A minibinder for a treble clef zinc finger protein

The target is a treble clef zinc finger domain-containing protein from Bacillota.

Target sequence: MYNDLQTQNPTLAQEWDYTKNGDMTPDAFTANSGKKVWWKCSNGHSWQATIDHRNKGRGCPYCAGRYVISGENDLQTRNPVLASEWNQEKNRDLTPANVLPNTNKKVWWKCSKGHEWQATINSRNRGNGCPFCSGRKKTTSL

Starting binder sequence: SFDFDEYFDEILDEMQENGGMSIEEYFALRDFMDRLERRYGENADDREMRRKVRRFVRRLKEARRRRNQ

Predicted starting complex, target first:
Amino acid sequence: MYNDLQTQNPTLAQEWDYTKNGDMTPDAFTANSGKKVWWKCSNGHSWQATIDHRNKGRGCPYCAGRYVISGENDLQTRNPVLASEWNQEKNRDLTPANVLPNTNKKVWWKCSKGHEWQATINSRNRGNGCPFCSGRKKTTSL
Amino acid sequence: SFDFDEYFDEILDEMQENGGMSIEEYFALRDFMDRLERRYGENADDREMRRKVRRFVRRLKEARRRRNQ
Repeated sequence: MYNDLQTQNPTLAQEWDYTKNGDMTPDAFTANSGKKVWWKCSNGHSWQATIDHRNKGRGCPYCAGRYVISGENDLQTRNPVLASEWNQEKNRDLTPANVLPNTNKKVWWKCSKGHEWQATINSRNRGNGCPFCSGRKKTTSL
Repeated sequence: SFDFDEYFDEILDEMQENGGMSIEEYFALRDFMDRLERRYGENADDREMRRKVRRFVRRLKEARRRRNQ
């Protein structure tokens, strides 16, 4: 059939996960099929997506780097020293395992001397440290 | 009409400003929005779809808080 995925989009058909798809093959479906199937990217990630959405350009979500993958691209994994200064009490439902190191989200930190301040995760990940230990700010009395 | 891909990108941008969307949240939201797209298609009402998606996103955020406690 000339309108099947293998014929219409052979580059995408190369990402078909034959192991996980079993008897399903890319020559059996049109490129606009709503069938959810398994894909495997060149970096070895495997995921499910519908054929039509893949054909329209949805790629591997793991390779995009836009989504938190706890244990891989999160702050705890990528910068554990910085993650140890995370102020969990003040940050509530955000944890170092569920944030990306390069986000602009302003959160609470606590240094080894007990100073607390807010800074963006990105700024901290780039090396900006405790303003009280550096002397940029003075500890205010209560 | 409602553009499901455009609204997904809007939610993604919002969640990235809040520390990021997890890969698990990505798949859950994609699956939910893809089901809406197939059910309503070209007849999808903008306000109704936004309301349904926002309710689902709130549930994802609640699930995140429970895991972190």

Every structure and binding outcome here comes from computation, and nothing has been measured.

The first mutant, E37L in the binder's second helix, is expected to be a much weaker binder than the starting design, our current lead. The glutamate hydrogen-bonds to target H53, which leucine cannot do, and the mutant has no reliable docked position. That polar contact may help to seat the helix.

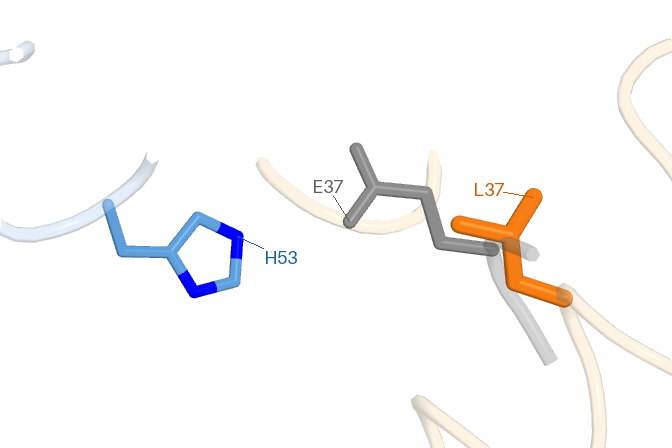
E37L beside target H53, with the old side chain gray, the new one orange and target residues blue. These views use one predicted model apiece and draw its polar contacts as dashes; the text goes by what most predictions agree on, which may be fewer bonds.

F8Y, in the first helix, leaves predicted affinity essentially unchanged. The phenylalanine only grazes target Y67, and the added hydroxyl reaches it with a hydrogen bond. Perhaps that bond merely replaces one to water. F8 stays.

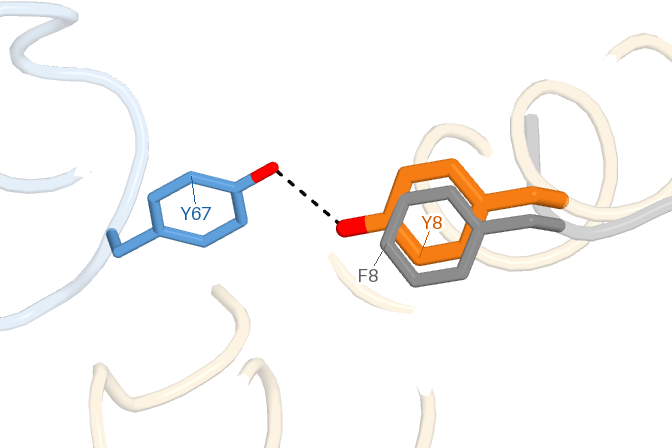
F8Y with target Y67.

F27E, in the second helix, is predicted to be severely damaging. The ring rests against target W47, P61 and Y62, and with glutamate the complex cannot be placed with confidence. A carboxylate is probably too costly to bury against these nonpolar rings.

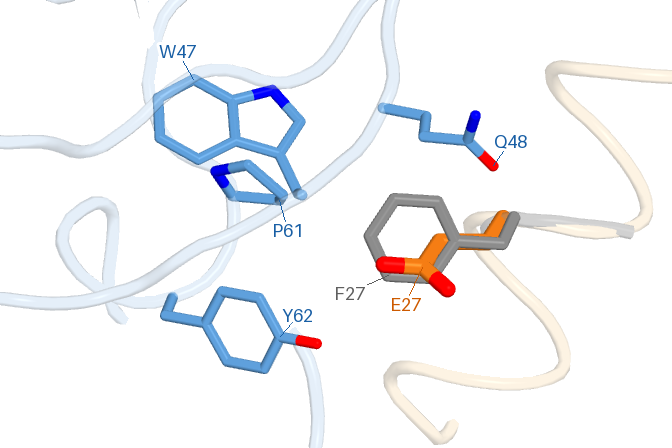
F27E laid onto the earlier pose, with target W47, Q48, P61 and Y62.

With D9E in the first helix, predicted affinity increases. The aspartate has no lasting contact, whereas glutamate, one methylene longer, forms a salt bridge with target R66. Binder F8 also settles against target Y67. Extra reach seems to be what helps, and this mutant becomes the current lead.

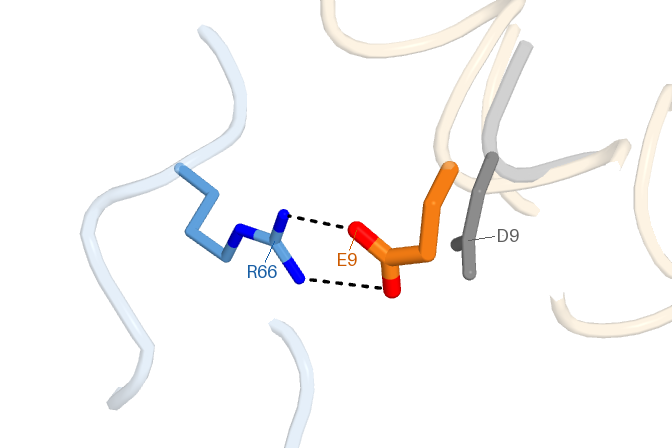
D9E with target R66.

R38E reverses a charge in the second helix and is predicted to be tolerated, with no real gain. The salt bridge to target D52 goes, and the glutamate finds no stable partner, while binder N68 picks up a hydrogen bond to target N98. The bridge appears dispensable, but the lead keeps R38.

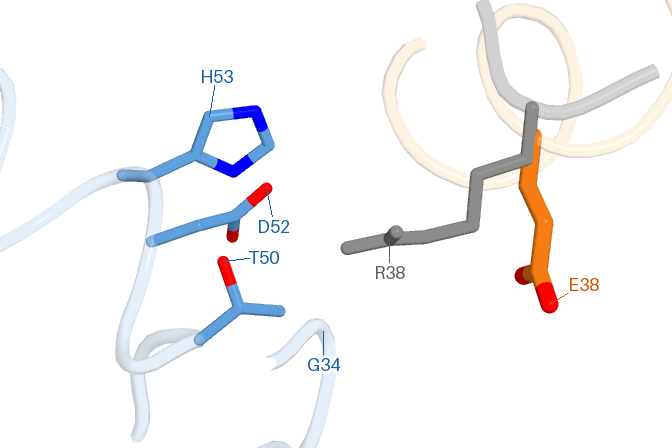
R38E with target G34, T50, D52 and H53.

L12D, in the first helix, is expected to be a stronger binder. Leucine lies against target R66 and Y67. Aspartate still packs on Y67, but also hydrogen-bonds to it and forms a salt bridge with R66. Binder D13 and Q16 make new contacts with that arginine, while binder E9 releases it and F8 leaves target Y67. A charged partner seems to suit this part of the target loop better than a purely hydrophobic one, and L12D joins D9E in the lead.

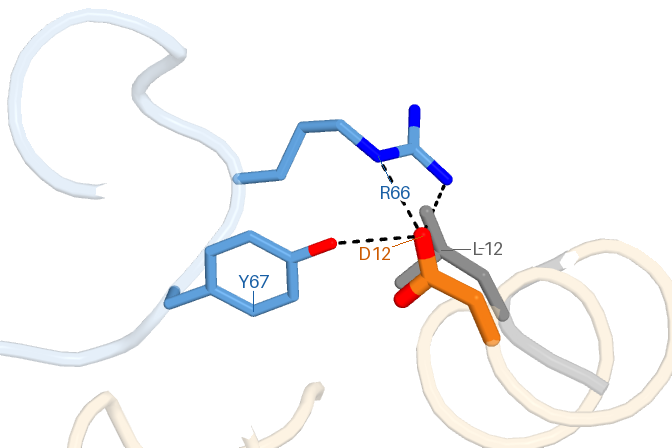
L12D with target R66 and Y67.

Predicted affinity holds steady with D5Y, near the start of the first helix. A salt bridge to target R58 is traded for ring packing against target H53, K56 and R58. Binder F8 and E9 also engage R58, but binder Q16, N18 and G19 lose hydrogen bonds around the helix's far end. These shifts may cancel, and the mutation is not retained.

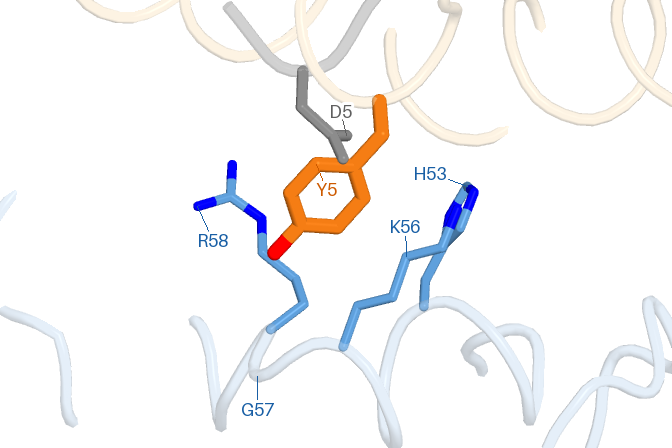
D5Y with target H53, K56, G57 and R58.

R30D, in the second helix, is predicted to be damaging. On paper it looks attractive, since an arginine pressed against the like-charged target R58 becomes an aspartate bridging to target K36 and R58. However, binder D34 loses its hold on target H53 and R58, and binder G19 loses a backbone hydrogen bond. With D5 and F8 of the binder gaining contacts too, the balance offers no clear explanation.

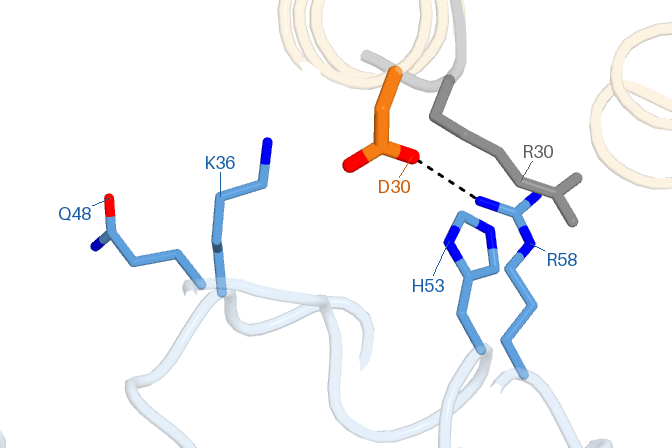
R30D with target K36, Q48, H53 and R58.

E17Q, late in the first helix, is predicted to be neutral and is set aside. Both side chains merely brush target N104 and K105, so the charge probably does little. Binder G19 loses its backbone bond to target L100 without apparent cost.

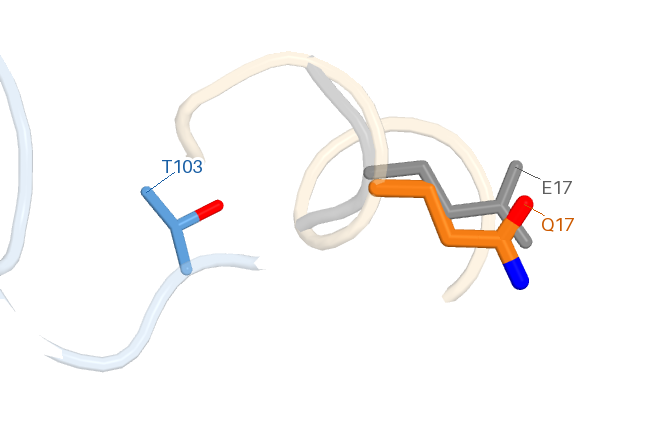
E17Q with target T103.

Predicted affinity decreases sharply with Y26R in the second helix. The tyrosine packs against target P61 and Y67, and the arginine mutant yields no trustworthy pose. A flexible cation is probably a poor substitute for a flat ring here, especially on such a basic loop.

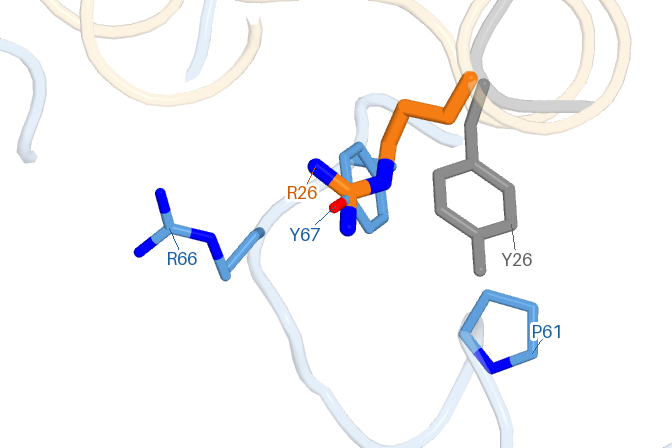
Y26R laid onto the earlier pose, with target P61, R66 and Y67.

The double mutant I23L and R65Q is expected to be a weaker binder. In the second helix, leucine keeps isoleucine's packing on target P61, Y62, Y67 and I69, and the backbone bond to target V68. In the third, glutamine still touches target D93 but loses the salt bridge. Either that loss or a subtly poorer leucine fit could be responsible, and this mutant cannot separate them.

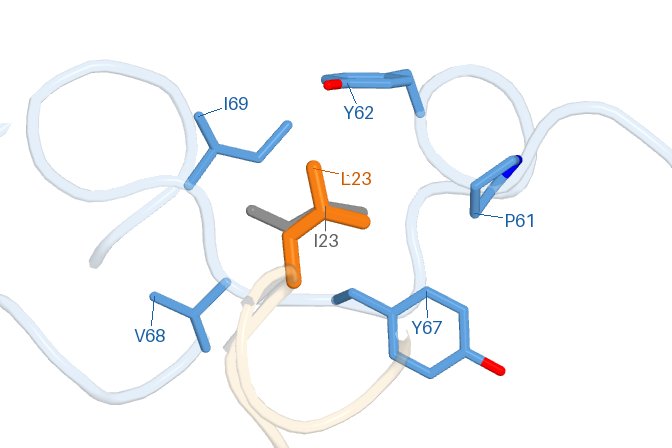
I23L with target P61, Y62, Y67, V68 and I69.

Shortening a first-helix side chain with Q16N makes no appreciable difference to predicted affinity. Glutamine packs on target R66 and hydrogen-bonds to its backbone, while asparagine keeps only the bond from its own backbone to target T103. Those side-chain contacts look optional, though Q16 remains.

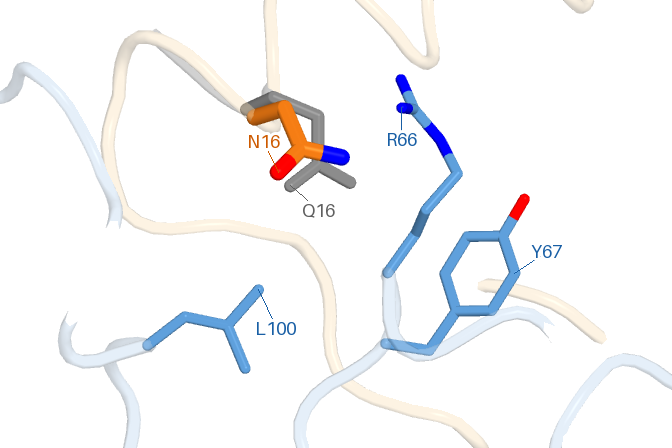
Q16N with target R66, Y67 and L100.

F27V is expected to bind far more weakly. Valine is hydrophobic, but makes no sustained contact with target W47, P61 or Y62, where phenylalanine sits. Taken with F27E, this suggests that the site needs a side chain that is large as well as nonpolar.

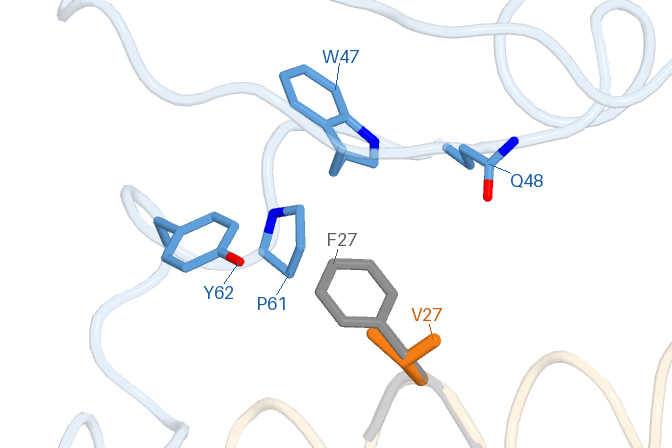
F27V with target W47, Q48, P61 and Y62.

Combining D5Y with R30E is predicted to be advantageous, and both enter the current lead. The tyrosine gives up aspartate's salt bridge, packs on target H53, K56 and R58, and hydrogen-bonds with R58 through backbone groups. At binder position 30, a salt bridge to R58 replaces the like-charge encounter. Binder F8 and E9 also gather around R58, and binder D34 exchanges packing on target H53 for a bridge to target K36. D5Y alone was neutral and R30E has not been tested alone, so the gain belongs to the pair.

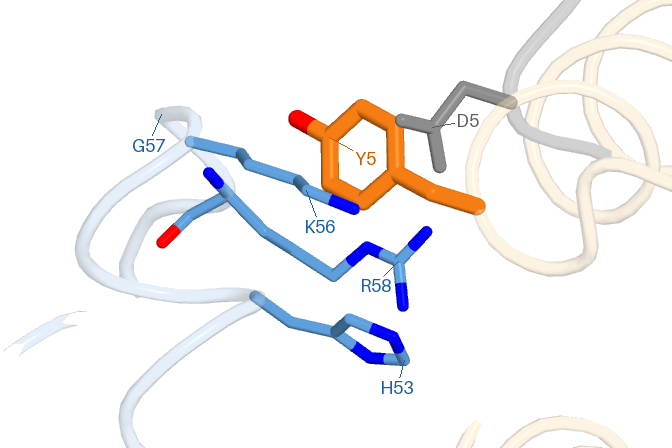
D5Y with target H53, K56, G57 and R58.

E30V is predicted to be tolerated, though no better than the lead. Valine hardly reaches target R58, so the salt bridge disappears, as does a backbone hydrogen bond from binder Y5. The previous gain may therefore owe more to removing the arginine, with Y5 present, than to adding an acid.

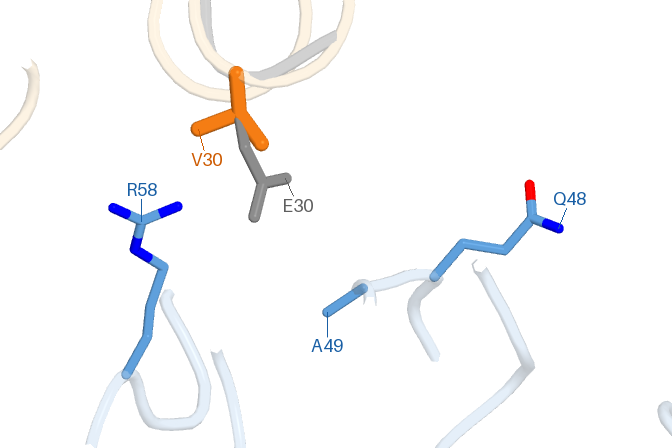
E30V with target Q48, A49 and R58.

E30D likewise leaves predicted affinity about where it was, and E30 stays. The shorter acid keeps the bridge to target R58 and adds one to target K36. This same aspartate was predicted to be damaging beside binder D5, so its effect seems to depend on what occupies position 5.

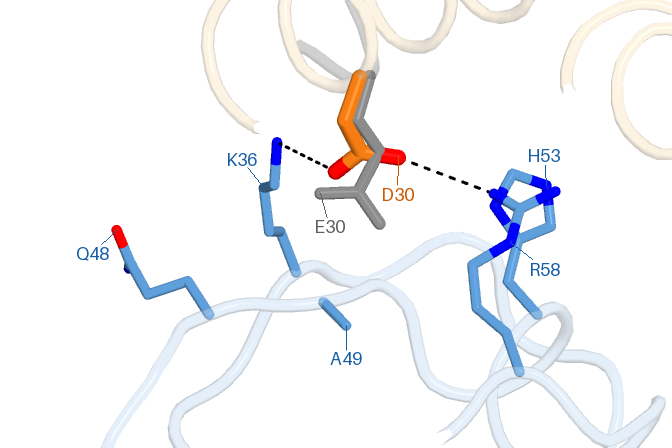
E30D with target K36, Q48, A49, H53 and R58.

E17V is expected to bind about as well as the lead and is not adopted. Glutamate just skims target K105, and valine does little more with target N104 and K105. As with glutamine, this peripheral position seems indifferent to side-chain chemistry.

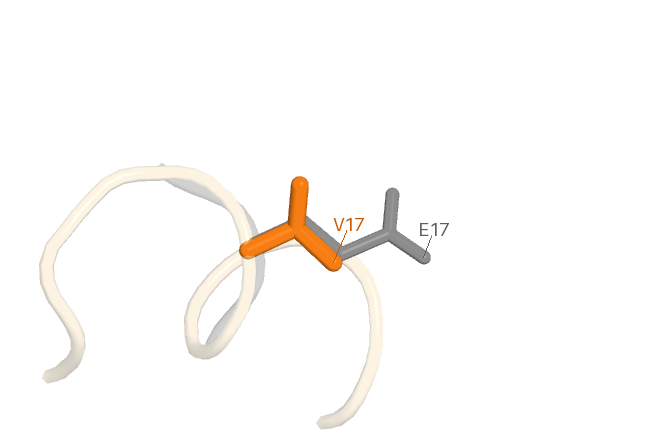
E17V, with no target residue near enough to be drawn.

With F8S, predicted affinity decreases. The ring now packs on target R58, which serine scarcely touches. The hydrogen bonds from binder Y5 to the R58 backbone and from binder E37 to target H53 also go. Since tyrosine was tolerated in the starting design, aromatic bulk may be what counts, supporting neighboring contacts as well as its own.

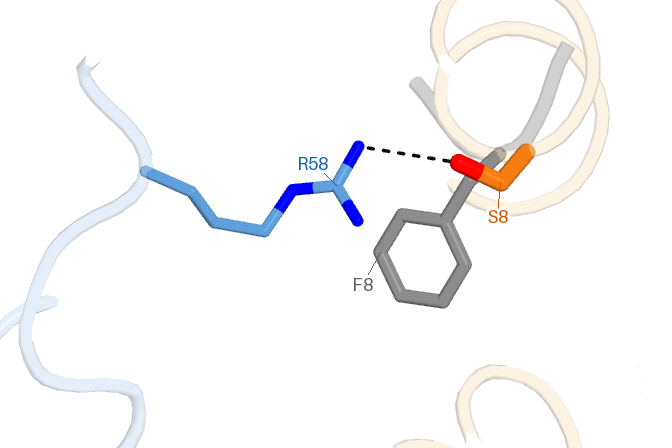
F8S with target R58.

R65K, in the third helix, is predicted to be neutral, so R65 remains. Lysine still lies against target D93, but has neither the salt bridge nor arginine's close approach to the like-charged target R92. The two losses may offset each other. This casts some suspicion on I23L in the earlier double mutant, without settling the matter.

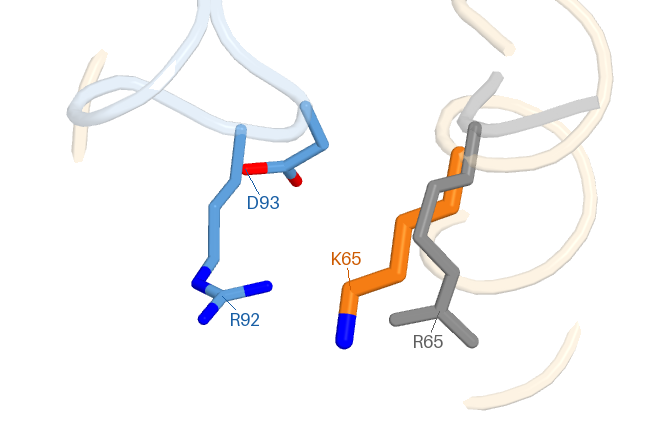
R65K with target R92 and D93.

The best design carries D5Y, D9E, L12D and R30E. It is expected to be a much stronger binder than the start, and its interface is modelled with confidence.

Final binder sequence: SFDFYEYFEEIDDEMQENGGMSIEEYFALEDFMDRLERRYGENADDREMRRKVRRFVRRLKEARRRRNQ

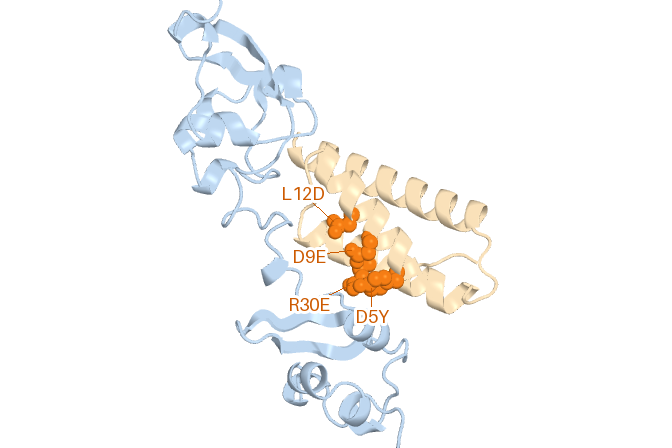
The final complex, with the target pale blue, the binder pale orange and side chains that differ from the start as orange spheres.

Against this target, the predictions favor a nonpolar core with acidic side chains alongside. Binder Y26 and F27 cover the patch formed by target W47, P61, Y62 and Y67, and are best kept large and aromatic. Charge at either position, or a small side chain at 27, is predicted to be very costly. Binder I23 adjoins them and is safest left as isoleucine, while binder E37 should keep its hydrogen bond to target H53.

The target's loop arginines are where predicted affinity grows. Target R66 favors an acid at binder position 12, joined by D13. Target R58 is best served by rings at binder positions 5 and 8 and glutamate at 9, with arginine avoided at 30, where glutamate, aspartate and valine fare alike once Y5 is present. Binder positions 16, 17, 38 and 65 accept the single substitutions tried. An added salt bridge is no guarantee of better predicted binding, so each is best judged together with its neighbors.